The target was a DUF433 domain-containing protein from the Patescibacteria group.

Target sequence: MTPKLKKLIKVDPKVRFGRPVIAGTRIPVELIVGKIAGGMEIEAVRGEYDLTREQVLAALQYAAAIVSPNQLRIRSAKH

Starting minibinder sequence: GPPPTEEEEERDAEAFAEFLMTAAKLRAATSARSAYYYYRRAQELLERLAEEYRPLGRQALEHAKRALRRFQ

In silico complex, binder last:
């Protein structure tokens, strides 16, 4: 995870149950990724959530970095 | 090799977004022709993703591929 990504994404156990959020907001990374995965354009996501392009891209970068190790654990926890 | 620049990192994330949107078009497809078109398109985009995006990309494509069952 790059230094800029660390500044744009915050993980705080007291915020959103420790889910990663866009720093300075309560907007979860998973919400942003889910909107794009649902077919929403980056620019539309920016406007809807009042985010910069850099913040939206940081959500995608973060999700890619953590999903690989967490996918197996999340699947196991749901069983 | 040198670490990726900020521009390269953003371009890689944009490519991942394009892949995700293409997979969404596959899921929403209303004809076999468009479904197979978007499936092939998504496969091509997946092959071009930066390494860090490929595990999530493969998983997303696997889920979207289920849309092809509607045309069997």
């Amino acid at each position: 995870m790059t230094p800029k990504l660390k500044k744009l994404i915050k993980v705080d156990p007291k915020v959103r149950f420790g889910r990663p959020v866009i720093a300075g907001t309560r907007i979860p990374v998973e919400l942003i990724v889910g909107k794009i995965a649902g077919g929403m354009e980056i620019e539309a996501v920016r406007g809807e959530y009042d985010l910069t392009r850099e913040q939206v891209l940081a959500a995608l970068q973060y999700a890619a970095a953590i999903v690989s190790p967490n996918q197996l654990r999340i699947r196991s926890a749901k069983h | 090799g040198p670490p990726p620049t900020e521009e390269e990192e953003e371009r890689d994330a944009e490519a991942f977004a394009e892949f995700l949107m293409t997979a969404a078009k596959l899921r929403a497809a209303t004809s076999a022709r468009s479904a197979y078109y978007y499936y092939r398109r998504a496969q091509e985009l997946l092959e071009r993703l930066a390494e860090e995006y490929r595990p999530l990309g493969r998983q997303a494509l696997e889920h979207a591929k289920r849309a092809l069952r509607r045309f069997q």

All the structures and effects on binding described here were predicted by a model, and none was measured in a laboratory.

The first candidate carried E14Q and P55S. The binder's E14 lay against the target's R53 and L57 and formed a salt bridge with R53, while P55 had no lasting contact. The way I saw it, the pair was a large loss for predicted binding. The model could no longer place the binder reliably. Losing the charge pair was a plausible cause, though replacing the proline may also have disturbed helix 3.

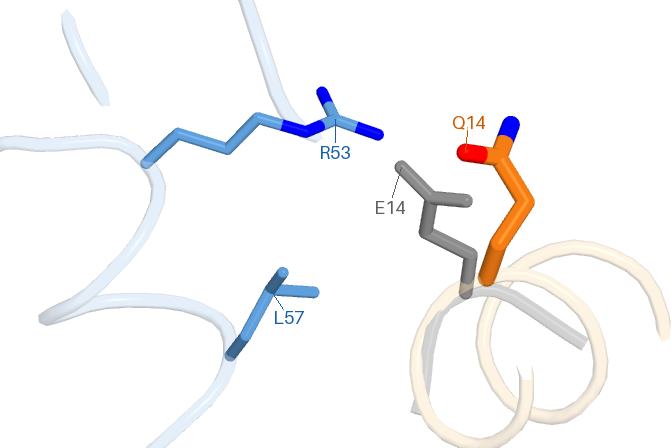
E14Q with the variant laid onto the earlier design's pose, showing the old side chain in gray, the new one in orange, and target R53 and L57 in blue. Only one of the repeated predictions is pictured each time, with dashes for its possible hydrogen bonds; the text follows the consensus of the predictions, so the two can differ.

Next came E9Q and H63E. The binder's E9 made a backbone hydrogen bond to target Q61, and H63 had no regular partner. The outcome was a predicted gain in binding, and this candidate became the incumbent. Q9 only grazed target Q61, and E63 stayed out of the interface, so the contacts did not explain the improvement.

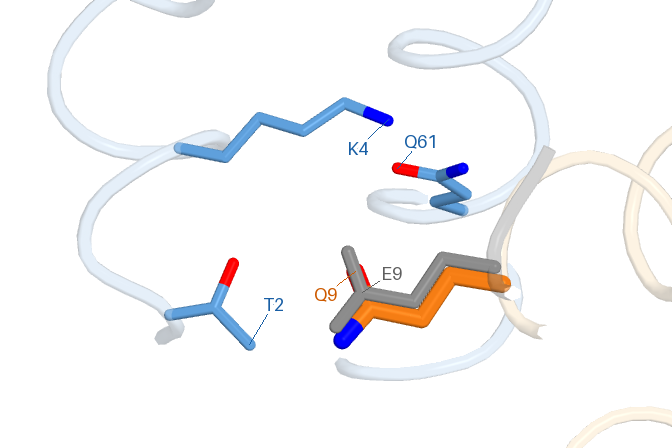
E9Q beside target T2, K4 and Q61.

E6W, R27Q and L56M changed three contacting residues: E6 rested on target K4, R27 hydrogen-bonded to the backbone of target A37, and L56 met target A63 and V67. Once they were introduced, the modelled interaction weakened sharply, leaving no dependable pose. A bulky indole, a shorter hydrogen-bond donor or a more flexible hydrophobe could each have been responsible.

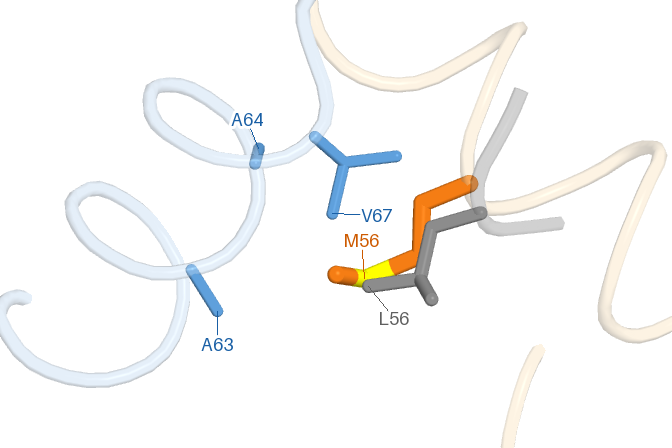
L56M with target A63, A64 and V67.

R11E and A23L altered two helix 1 residues that made no consistent contact with the target. As I read the prediction, they were a heavy loss for binding. No convincing complex formed. I suspected an indirect effect, either from reversing a charge on an already acidic helix or from crowding the binder's fold with leucine.

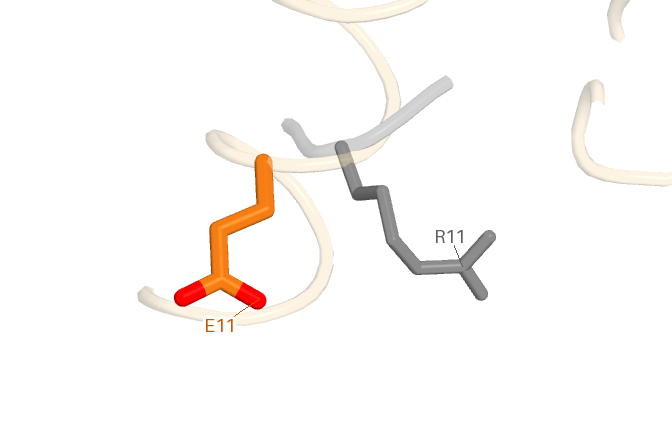
R11E, with no target residue close enough to be drawn.

Another candidate paired E10F with A13Y. Both original residues leaned on target L57, and E10 also sat near the like charge of target E54. The result was a large loss of computed binding, with the binder's placement left uncertain. Any relief of repulsion was apparently outweighed, perhaps because two aromatic rings could not fit where the helices approached closely.

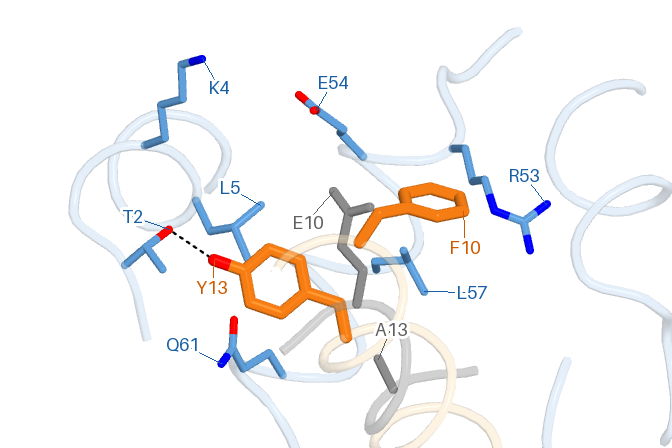
A13Y and E10F among target T2, K4, L5, R53, E54, L57 and Q61.

In helix 3, E52G and R58Q replaced a glutamate that just brushed target A64 and an arginine with no steady partner. With both in place, the predicted interaction weakened. G52 still brushed A64 and Q58 remained unengaged, so the contacts offered no explanation. Glycine may have loosened the helix, or the arginine may have mattered indirectly.

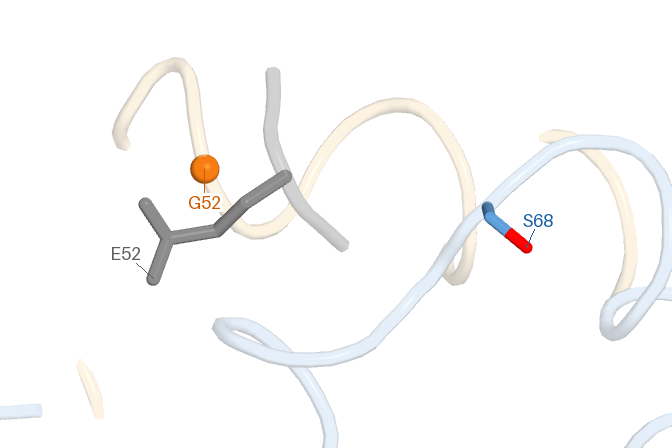
E52G with target S68.

M21Q, E51P and A60V arrived together. The binder's M21 lay across G39 and E41 in a target loop, while E51 and A60 had no persistent contacts. To my eye, the set was a gain for predicted binding, and all three substitutions were carried forward. Q21 kept the contact with target E41 and added a hydrogen bond to the backbone of target M40. An amide suits a loop with exposed peptide groups, though I could not separate that benefit from effects of P51 or V60 on the fold.

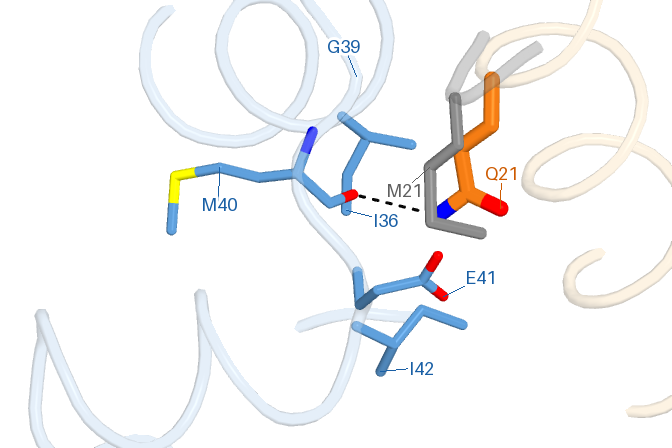
M21Q against target I36, G39, M40, E41 and I42.

The following candidate combined F16K, Q21Y and E62K. F16 lightly touched target L60, Q21 held the backbone of target M40 and met E41, and the binder's E62 had no regular contact. The outcome was a severe drop in predicted binding. No trustworthy pose emerged. Lysine put a charge beside a hydrophobic patch and tyrosine removed the amide that had bonded to the loop, and either could have been costly.

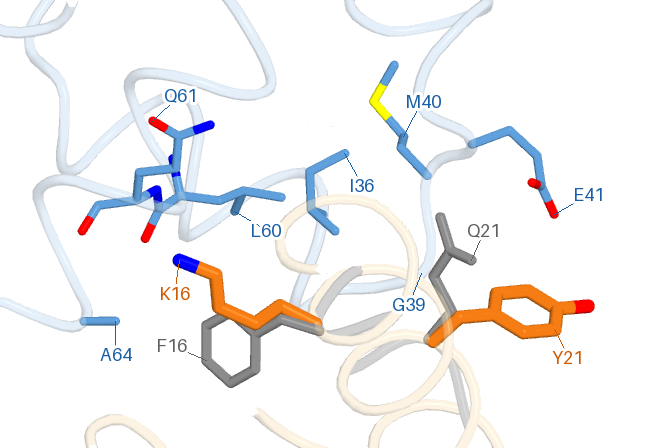
Q21Y and F16K, with the variant laid onto the earlier design's pose, near target I36, G39, M40, E41, L60, Q61 and A64.

E6R, Y53F and R58D were then tried. E6 lay against target K4, Y53 covered target Q61 and A64, and R58 was unpartnered. Once these went in, the modelled interaction weakened. F53 kept the tyrosine's contacts. R6 formed a salt bridge with target E54 but sat close to the positive K4, and the binder's E10 lost its salt bridge to that lysine. The binder's Q9 gained a backbone hydrogen bond to target Q61, and P55 reached target V67. I suspected the disturbed charges around K4, although both candidates that removed R58 had fared worse.

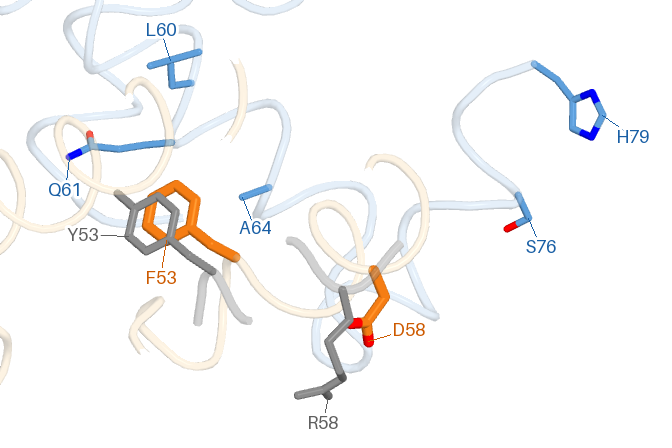
Y53F and R58D with target L60, Q61, A64, S76 and H79.

L20M came with P55V. The binder's L20 sat on target I36 and A37, whereas P55 had no stable contact in the incumbent. The way I saw it, this was a loss for predicted binding. Yet M20 kept both partners and added target L60, and V55 met target V67. The extra contacts may not have paid for methionine's flexibility or the loss of proline's rigidity.

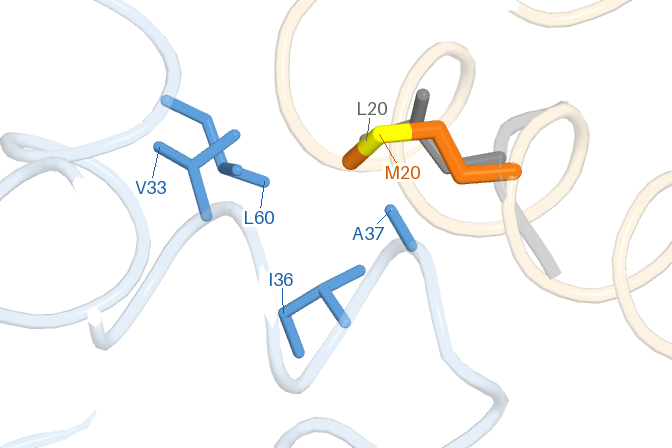
L20M beside target V33, I36, A37 and L60.

L20E and Q59R changed the same leucine on target I36 and A37, along with a glutamine that skimmed target L72. The outcome was a large loss of predicted binding, and the model found no secure docking. The likeliest reason was the cost of burying a carboxylate against a nonpolar surface, though Q59R was not tested alone.

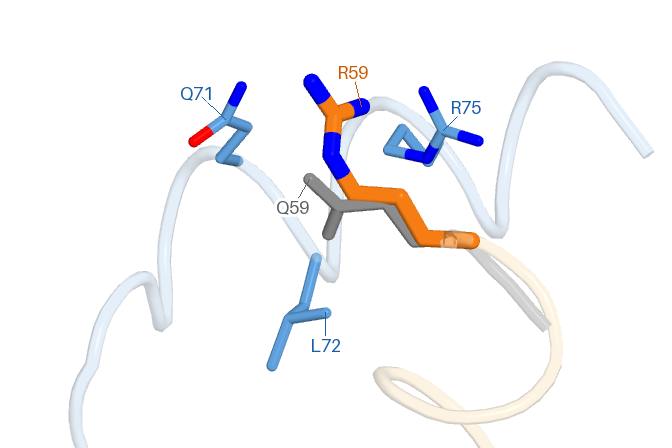
Q59R, with the variant laid onto the earlier design's pose, near target Q71, L72 and R75.

A50P and E52Q lay where a binder loop entered helix 3. A50 had no lasting target contact, and E52 only grazed target A64. Once they were introduced, the predicted interaction strengthened, making this the new incumbent. P50 and Q52 engaged the target no more than their predecessors had, but the binder's E6 regained a salt bridge with target K4, and P55 settled onto target V67. Consecutive prolines at 50 and 51 may have stiffened the turn and adjusted how the helices were presented.

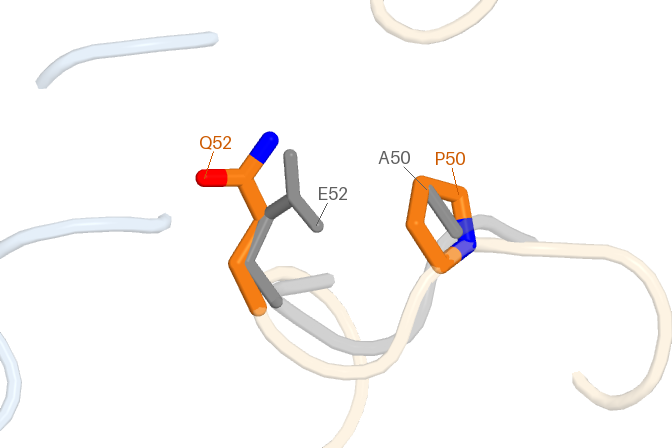
E52Q and A50P, with no target residue close enough to be drawn.

A13Y and A24L enlarged two alanines, the first against target L57 and Q61 and the second against target G38. In my reading, they were a major loss for modelled binding. The binder had no well-defined position afterward. Both candidates containing A13Y had now behaved this way, suggesting little room at that site, although leucine could also have collided with the target backbone at G38.

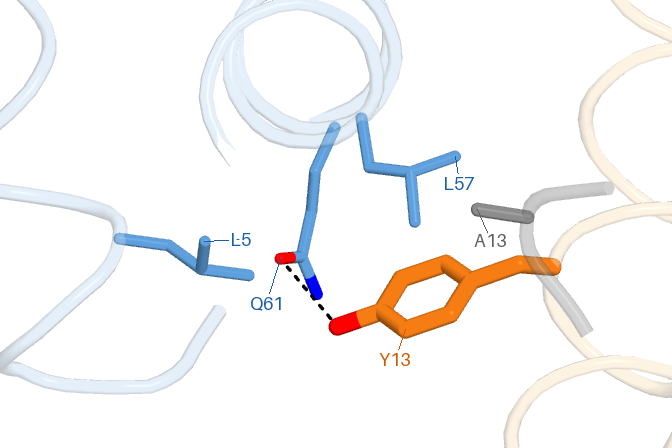
A13Y with target L5, L57 and Q61.

Q9L, Q21R and Q59E followed. Q9 lightly touched target T2 and Q61, Q21 lay on target G39 while bonding to the M40 backbone, and Q59 had no steady contact. The result was a steep fall in predicted binding. L9 made a backbone hydrogen bond to target Q61, R21 spread over target G39, M40 and E41 without the glutamine's hydrogen bond, and E59 met target P69. The binder's F16 closed onto target L60, while P55 left target V67. These exchanges did not readily explain so large a drop.

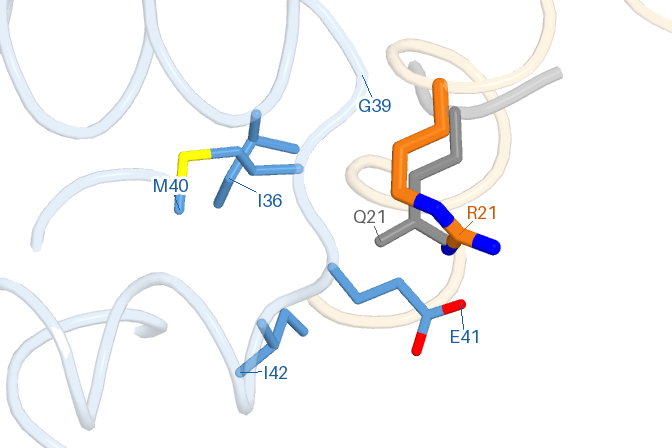
Q21R alongside target I36, G39, M40, E41 and I42.

F16L, Q21A and Q52N each made a side chain smaller. F16 and Q52 had glancing contacts with target L60 and A64, respectively, and Q21 engaged target G39 and M40. With the three introduced, the computed interaction weakened greatly, and no reliable pose remained. Alanine could not supply the side-chain hydrogen bond, and the phenylalanine may have supported the binder's own packing more than its light target contact suggested.

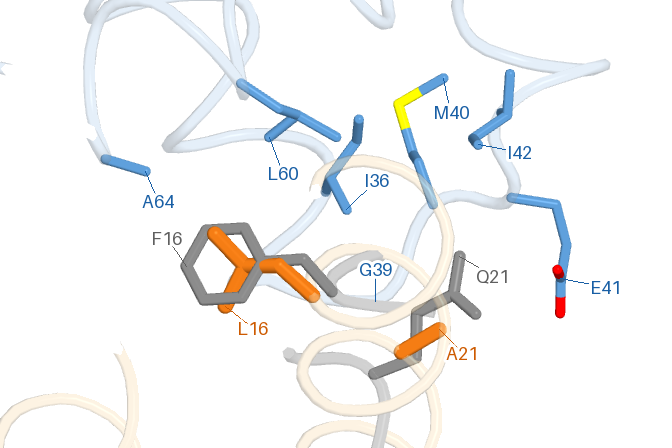
Q21A and F16L with target I36, G39, M40, E41, I42, L60 and A64.

E10N and E14Q neutralized two acids that both lay on target L57. E10 formed a salt bridge with target K4 despite the nearby E54, and E14 formed one with target R53. As I saw it, this was a large loss for predicted binding. The binder adopted a different pose, with N10 against target E41 and hydrogen-bonded to the I42 backbone, and Q14 on target G39. I inferred that the salt bridges had helped hold helix 1 in register, consistent with the earlier candidate containing E14Q.

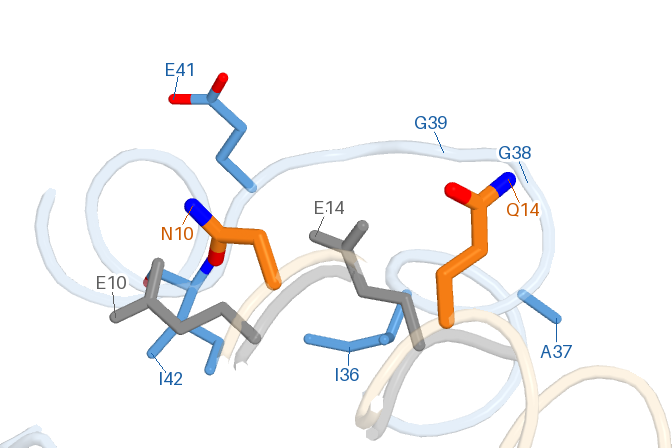
E14Q and E10N, with the old binder laid onto the new pose, near target I36, A37, G38, G39, E41 and I42.

Q21R was also tried with Q52G, replacing one glutamine that engaged target G39 and M40 and another that brushed target A64. The outcome was no real change in predicted binding, and the incumbent stayed. R21 covered target G39, M40 and E41, this time forming a salt bridge with E41, while G52 still brushed A64. The binder's R27 reached target I74 and Q59 reached target P69, but E6 lost its salt bridge to target K4. Arginine at 21 and glycine at 52 could therefore be tolerated, so their earlier losses probably depended on the accompanying substitutions or the surrounding sequence.

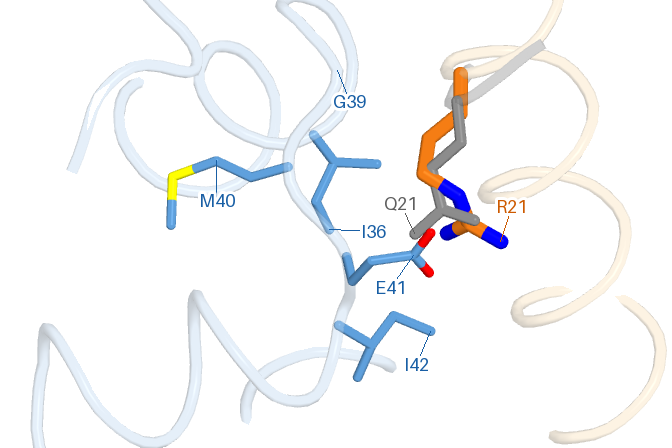
Q21R with target I36, G39, M40, E41 and I42.

The best design overall was the one that added A50P and E52Q to the retained E9Q, H63E, M21Q, E51P and A60V. It was predicted to bind far better than the start, with a confidently modelled interface.

Final sequence: GPPPTEEEQERDAEAFAEFLQTAAKLRAATSARSAYYYYRRAQELLERLPPQYRPLGRQVLEEAKRALRRFQ

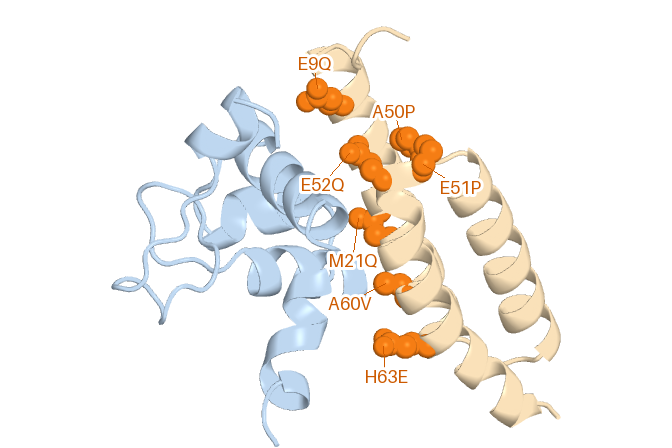
The whole final complex, with the target in pale blue, the binder in pale orange, and side chains that differ from the start as orange spheres.

The predictions favored a binder whose helix 1 carried most of the interface. At one end, that meant acids at binder positions 6 and 10 for target K4, and at 14 for target R53. Along the helix, the best design kept alanines at 13, 17 and 24, facing target L57 and Q61, I42, and G38, respectively, and leucine at 20 against target I36 and A37. Polar side chains reached the target backbone, from Q21 to M40 and from R27 to A37, with arginine a tolerable alternative at 21 in one setting. On helix 3, the binder's Y53, P55 and L56 supplied nonpolar surface for target A64, V67 and A63, following a proline-rich turn.

The predictions disfavored candidates that neutralized or reversed those acids, enlarged the alanines at 13 and 24, put a charge at 20, or replaced F16 or P55, although each such substitution came with others. Additional contacts did not by themselves improve predicted binding, and positions away from the interface were not automatically safe to change.